# Mutating a nanobody against bacterial RNA-binding protein S4

The starting design was a 123-residue nanobody that lay against bacterial RNA-binding protein S4 using all three CDRs and part of its framework. The target sequence may be just one domain of that protein.

Target: MTITSCRIDKWLWAVRIFRTRSLAKEACTKGNVRLNATVAKASSQVKSGDKIAVKLKARSLDLVVLDVLEKRVGASSVVDYCLDVSPPKSTQTALPASRNTAIRDRGAGRPTKRDRRNIDKLRGR

Starting nanobody: QVQLVETGGGLVQAGGSLRLSCAASGSTSSILGMGWFRQAPGKEREFVATIIFSNGKTYYADSVKGRFTISRDNGKNMVYLQMHSLKPEDTAIYYCAAQVPDEDGLIPYWAYWGQGTQVTVSS

Computed backbone of the complex, before any changes:
């Protein structure tokens, strides 16, 4: 049977935007995921044709849902489900033909702990 | 590594047609799909069209649907963008791009880009 929708946190994990479902859910909870321009809940349903914006630590992604899925797929299969339409951030001008500039997603990281280094309120002195 | 070379750009009158070609060479076995982006003066580079190599499915930006057709030469690493009913708003540098898997297992990304070919549509 072909499914026609699935949860956005599951979809984001399944197409490898996030390494784990917990990271995908966390991104939704933080307001870093929009579905058709509206902030999404982790349980928001996605279907083919939906547009998803994801704010990651290093970049933002603009995605189109090509199809839904129930299981995480291998990297070479992701293109069947997820289309990246983001403008290239580090290549806003044309790339040199003789040079390959690979831009890799950094993934959503955990919240930093930079934080606790402020043990001293004059810390940075 | 992969090299992409676009050809077929030029000057055309509004309502006219043009066909762009993109040839991929080098270590092409990892390419999952190819596509076209364009950049008009003063604007961000924007997605135009893509073809997915595994299943031949195509996808188009709303602004070009029904006017542009992307195709691939019999499973080879040559793709074409056939443009019809061209408008002055289609004036841009058109870039070919190739998607490859991420080596850290994240989503595929547009890793390789051509130098671009100018398309100018006069009124």
């Amino acid at each position: 049977m072909t499914i026609t929708s699935c949860r956005i946190d599951k979809w984001l994990w399944a197409v490898r935007i996030f390494r784990t479902r917990s990271l995908a859910k966390e991104a939704c909870t933080k307001g870093n995921v929009r579905l058709n321009a509206t902030v999404a809940k982790a349980s928001s349903q996605v279907k083919s044709g939906d547009k998803i914006a994801v704010k990651l630590k290093a970049r933002s992604l603009d995605l189109v849902v090509l199809d839904v899925l129930e299981k995480r797929v291998g990297a070479s299969s992701v293109v069947d489900y997820c289309l990246d339409v983001s403008p290239p951030k580090s290549t806003q001008t044309a790339l040199p033909a003789s040079r390959n500039t690979a831009i890799r997603d950094r993934g959503a990281g955990r919240p930093t702990k930079r934080d606790r280094r402020n043990i001293d309120k004059l810390r940075g002195r | 590594q992969v090299q992409l070379v676009e050809t077929g750009g030029g000057l055309v009158q509004a309502g006219g047609s043009l066909r762009l070609s993109c040839a991929a060479s080098g270590s092409t076995s990892s390419i999952l799909g190819m596509g076209w982006f364009r950049q008009a003066p003063g604007k961000e580079r924007e997605f135009v069209a893509t073809i997915i190599f595994s299943n031949g499915k195509t996808y188009y930006a709303d602004s070009v649907k029904g006017r542009f057709t992307i195709s691939r030469d019999n499973g080879k690493n040559m793709v074409y963008l056939q443009m019809h009913s061209l408008k002055p708003e289609d004036t841009a540098i058109y870039y070919c791009a190739a998607q490859v898997p991420d080596e850290d297992g994240l989503i595929p990304y547009w890793a390789y880009w051509g130098q671009g070919t100018q398309v100018t549509v006069s009124s």

Nothing here was measured; structures and outcomes alike are computed predictions. Numbering runs sequentially along each chain, with no antibody scheme.

The site centered on a short target helix, where V79 was surrounded by binder L32, I52, Q99 and P108, and D80 hydrogen-bonded to binder S54. On the neighboring strand, target L83 met binder F47, T50 and Y59, while binder W110 hydrogen-bonded to the backbone of target D84. Farther out, binder D62 formed a salt bridge with target K51, and CDR3 reached target R16, I17, R19 and R104.

Each design was made from, and compared with, the best one so far, called the template.

## Design 1: P101L

In silico, P101L raised the expected affinity for the target. In CDR3, proline had only grazed target A75, whereas leucine packed against both A75 and S76. The pose shifted, costing binder G105 its backbone hydrogen bond to target R16 and binder I107 its contact with target I17. Better coverage of the helix, or a less constrained loop backbone, probably outweighed those losses. This became the template.

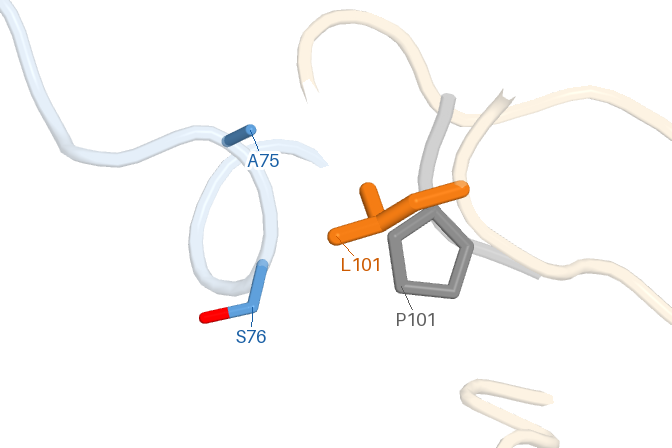
P101L beside target A75 and S76, with the old side chain in gray (overlaid on the new pose), the new one in orange and target residues in blue. Dashes in these pictures mark polar contacts in a single prediction; the text goes by what most predictions agree on, which may be fewer bonds.

## Design 2: I107V and Y109E

The modelled interface after I107V and Y109E was plausibly as stable as before. Both CDR3 positions were marginal: isoleucine had brushed target A75 and R125, and valine brushed R16 and A75. Tyrosine had no consistent partner, and glutamate only just reached target R99, without a salt bridge. The template was unchanged.

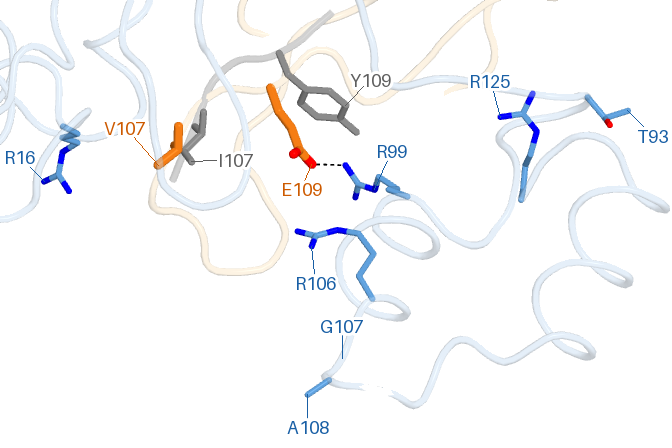
I107V and Y109E, with target residues including R16, R99 and R125.

## Design 3: L106D and Y109G

Computationally, the binder carrying L106D and Y109G bound comparably to the template. In CDR3, L106 had rested against target R116. Aspartate kept that contact and added salt bridges to target R16 and R125, plus a backbone hydrogen bond to R16. It also sat near target D120, so repulsion and the cost of desolvating a charge may have cancelled the gain. Glycine at 109 merely skimmed target R106. Neither mutation was kept.

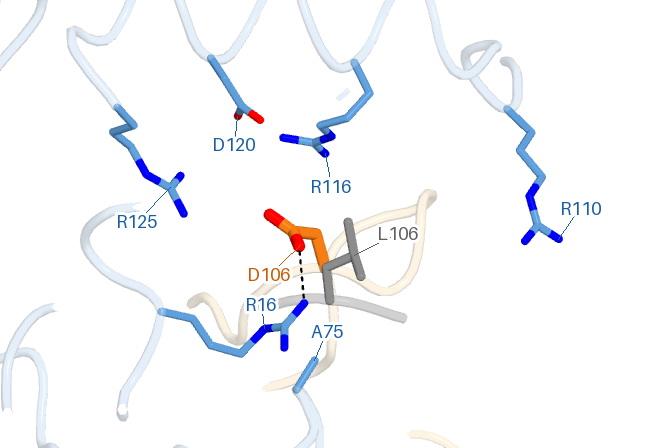
L106D among target R16, R116, D120 and R125.

## Design 4: L101N

Model output for L101N indicated impaired binding to the target. Asparagine lay against target A75 and S76 just as leucine had, so the contacts alone did not explain the drop. One reasonable inference is that a polar amide pays more to leave water and gains less from lying against an alanine methyl group. Leucine stayed.

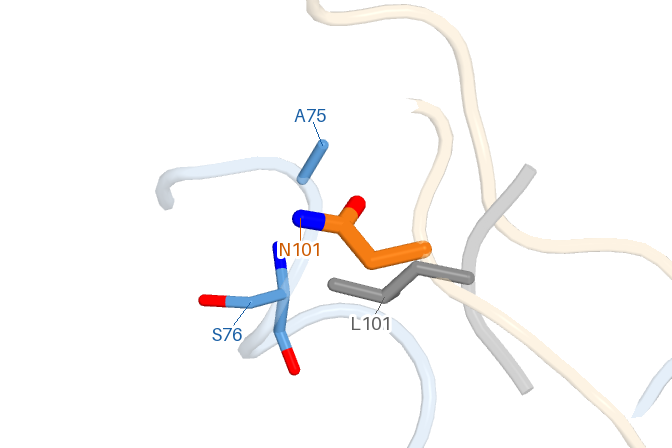
L101N next to target A75 and S76.

## Design 5: E103Y and G105S

In silico, E103Y with G105S lowered the expected affinity. Tyrosine touched target R110 as lightly as glutamate had, and serine lost glycine's faint contact with target A75. As the pose moved, binder L32 also came off target S76. Removing a negative charge near arginines or restricting a flexible CDR3 glycine could each have hurt, but the two effects could not be separated. Both mutations were discarded.

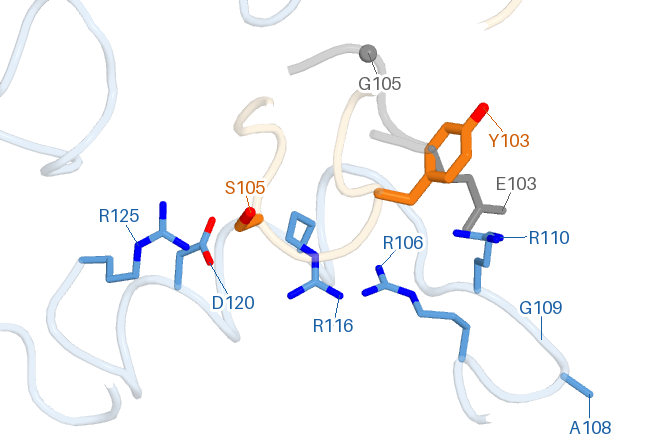
E103Y and G105S, with target residues including R106, R110 and R116.

## Design 6: W110H

The predicted interface after W110H was plausibly much less stable. This CDR3 tryptophan had hydrogen-bonded to the backbone of target D84. Histidine did so too, with further hydrogen bonding and packing at D84, and binder I107 regained target I17. However, binder L32 and L101 both lost their packing on target S76. The extra polar contacts apparently could not replace the large indole ring, and W110 was retained.

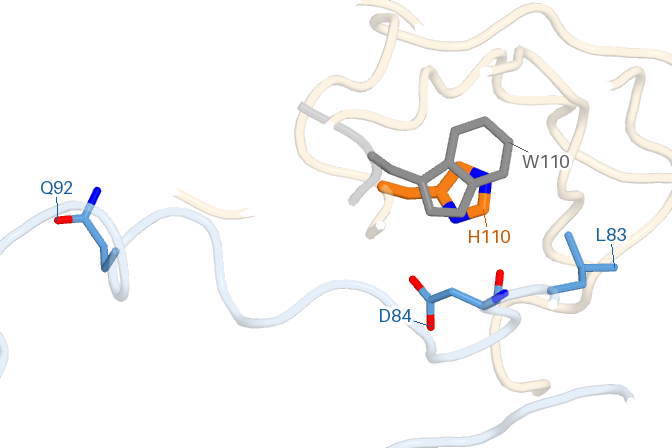
W110H near target L83, D84 and Q92.

## Design 7: W110T

Computationally, the binder carrying W110T bound far less favorably than the template. Threonine was left with a hydrogen bond from its own backbone to target D84, and the shifted pose broke the salt bridge between binder D62 and target K51. Taken with the histidine result, this suggested that tryptophan's size and shape helped seat the whole nanobody. The mutation was dropped.

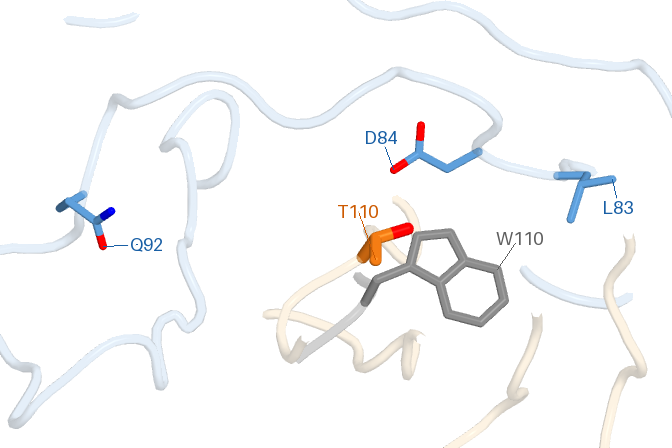
W110T near target L83, D84 and Q92.

## Design 8: E103R and P108L

Model output for E103R with P108L showed essentially unaltered binding. Arginine had no stable partner where glutamate had grazed target R110. Farther along CDR3, leucine covered target V78 and V79, as proline had. Unless opposing effects cancelled, both the peripheral charge reversal and the modestly larger hydrophobic residue were tolerated. Neither was carried forward.

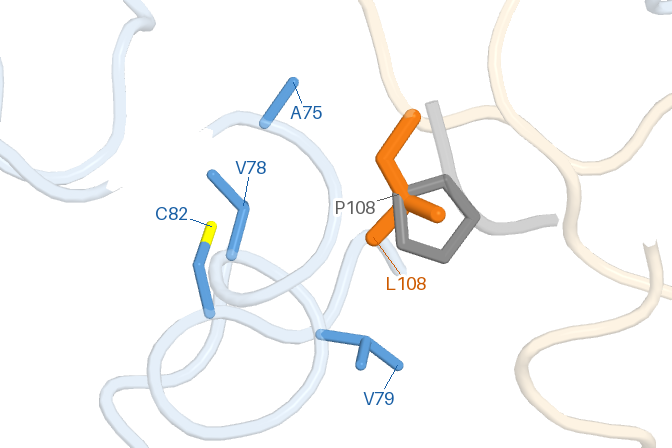
P108L with target A75, V78, V79 and C82.

## Design 9: P108W

In silico, P108W reduced the expected affinity for the target. Tryptophan preserved proline's contacts with target V78 and V79 and extended to C82 and D84, so lost packing was not the obvious cause. The ring may have been too bulky to fit without pushing the binder into a poorer pose, especially near target D84, where binder W110 already sat. Proline stayed.

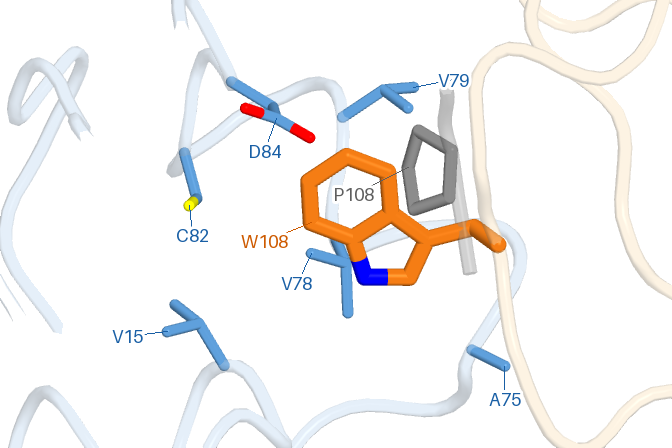
P108W with target V78, V79, C82 and D84.

## Design 10: Q99Y

After Q99Y, the modelled interface was plausibly far less stable. Glutamine, at the base of CDR3, had made only glancing contact with target V79 in the template. Tyrosine pressed against target V79, L83 and D84 and hydrogen-bonded to the D84 backbone, while binder L32 lost target S76. A large ring wedged into the center may have unsettled the surrounding fit. The template kept Q99.

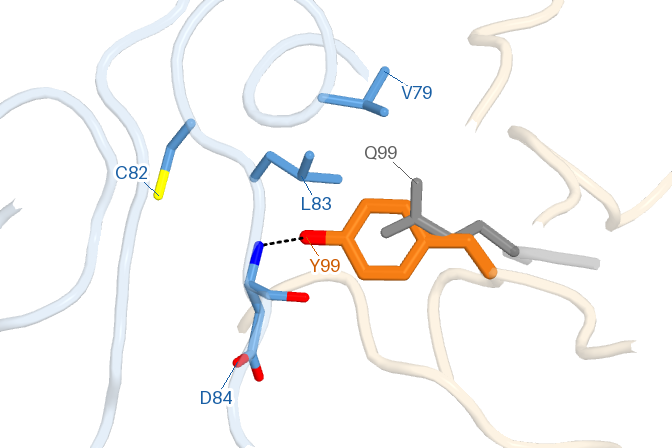
Q99Y with target V79, C82, L83 and D84.

## Design 11: L32E

Computationally, the L32E binder bound much less favorably than the template. This CDR1 leucine had lain against target S76 and V79, and glutamate hardly reached either. A new hydrogen bond from binder N55 to target D80 did not compensate. The likely problem was exchanging hydrophobic cover over a valine for a carboxylate that prefers water. L32 was retained.

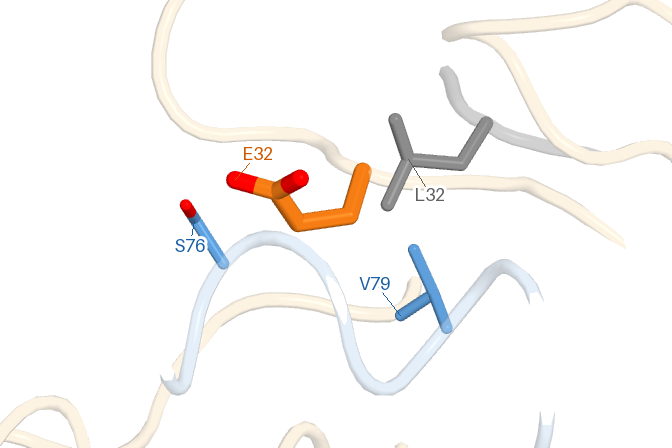
L32E beside target S76 and V79.

## Design 12: I107H and Y109T

Model output for I107H with Y109T pointed to improved binding. Where isoleucine had only brushed target A75 and R125, histidine packed against target R16 and hydrogen-bonded to its backbone. Position 109 had no lasting target contact before or after. The new hold on R16 is the more visible explanation, although threonine could have helped by altering the CDR3 conformation, and neither mutation was tested alone. This became the template, with L101 still in place.

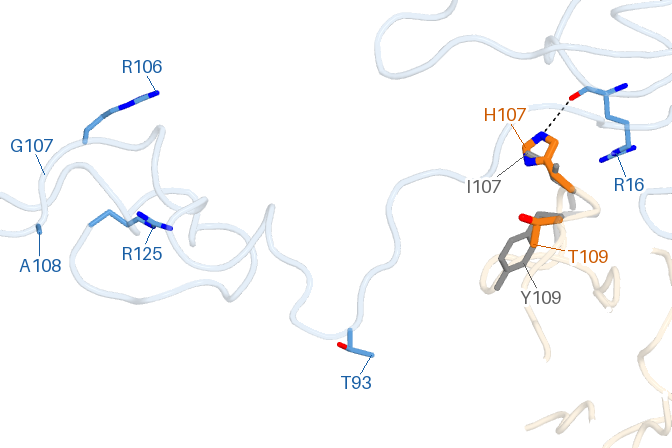
I107H and Y109T, with target residues including R16, T93 and R125.

## Design 13: H107L

In silico, H107L left the expected affinity about the same. Leucine gave up histidine's hydrogen bond but stayed against target R16 and added I17, while the backbone of binder L106 picked up a hydrogen bond to R16. Histidine itself therefore seemed dispensable when this target loop was engaged another way. The template kept H107.

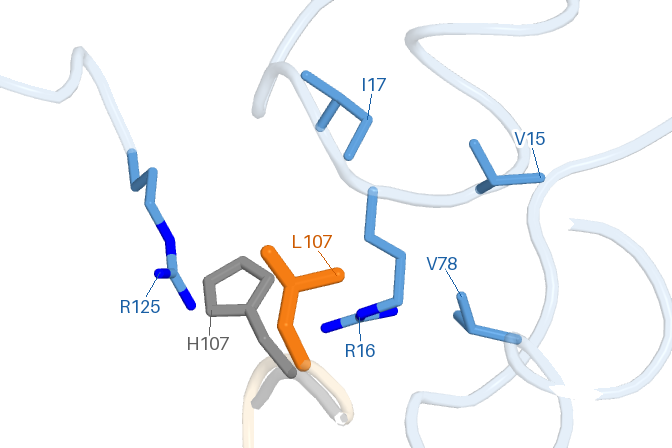
H107L, with the old binder overlaid on the new pose, near target V15, R16 and I17.

## Design 14: N55K and P108W

The predicted interface after N55K and P108W was plausibly less stable. In CDR2, lysine lost asparagine's light touch on target D80 and formed no salt bridge. Tryptophan again spread from target V78 and V79 to C82 and D84, and binder H107 lost both its packing and its hydrogen bond at target R16. That was consistent with the crowding suspected for P108W alone, though lysine's share remained unknown. Neither mutation was kept.

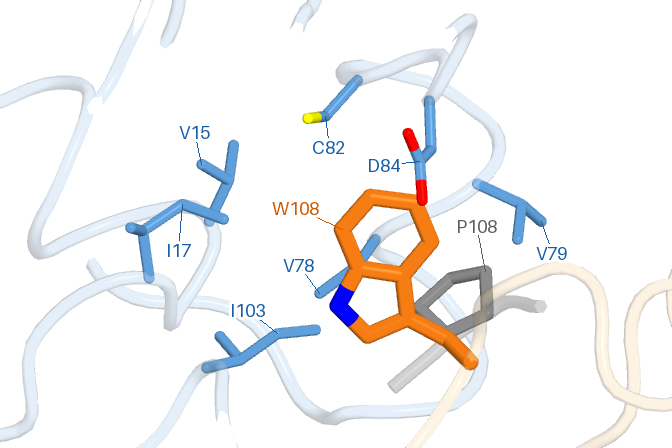
P108W with target residues including I17, V78, V79, C82 and D84.

## Design 15: L32I and W110M

Computationally, the binder carrying L32I and W110M bound far less favorably than the template. It adopted a different pose, in which position 32 left target S76 and V79 for R123. Methionine lay against target L83 and V85, with a backbone-to-backbone hydrogen bond to D84, tryptophan's former partner. The earlier replacements made the loss of W110 a likely contributor, but branching closer to the backbone at 32 may also have mattered. Both mutations were rejected.

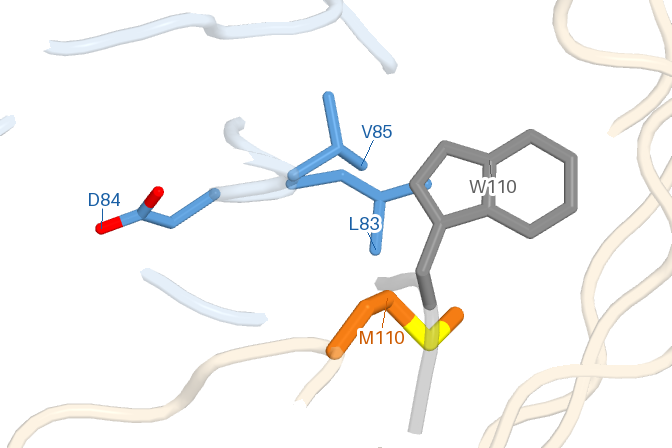
W110M beside target L83, D84 and V85.

## The final design

The best overall was design 12, carrying P101L, I107H and Y109T. It was predicted to bind far better than the starting nanobody, and its interface was modelled with confidence.

Final nanobody: QVQLVETGGGLVQAGGSLRLSCAASGSTSSILGMGWFRQAPGKEREFVATIIFSNGKTYYADSVKGRFTISRDNGKNMVYLQMHSLKPEDTAIYYCAAQVLDEDGLHPTWAYWGQGTQVTVSS

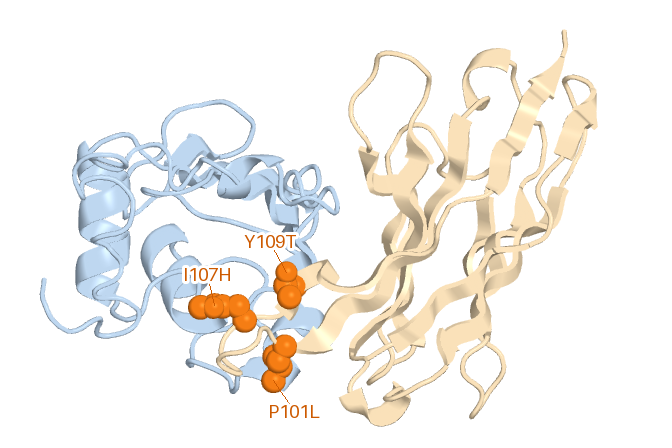
The whole final complex, with the target in pale blue, the binder in pale orange and side chains that differ from the start as orange spheres.

## What this target wants from a binder

The predictions favored hydrophobic cover over the target helix from A75 to V79: leucine at binder positions 32 and 101, and a compact residue such as proline at 108. They strongly favored tryptophan at 110, beside the target D84 backbone, since every design replacing it fared far worse. At 107 they favored a side chain lying against target R16, with histidine and leucine serving about equally alongside binder T109.

The final interface also retained binder F47, T50 and Y59 around target L83, binder I52 on target V79, and the polar links from binder S54 and D62 to target D80 and K51. Those positions were never varied, so their preferences remain untested.

The predictions argued against a carboxylate at binder position 32, a polar amide at 101, and bulky aromatics at 99 or 108. New salt bridges at the edge brought no net gain, and added contacts often accompanied poorer predicted binding when the existing fit was disturbed.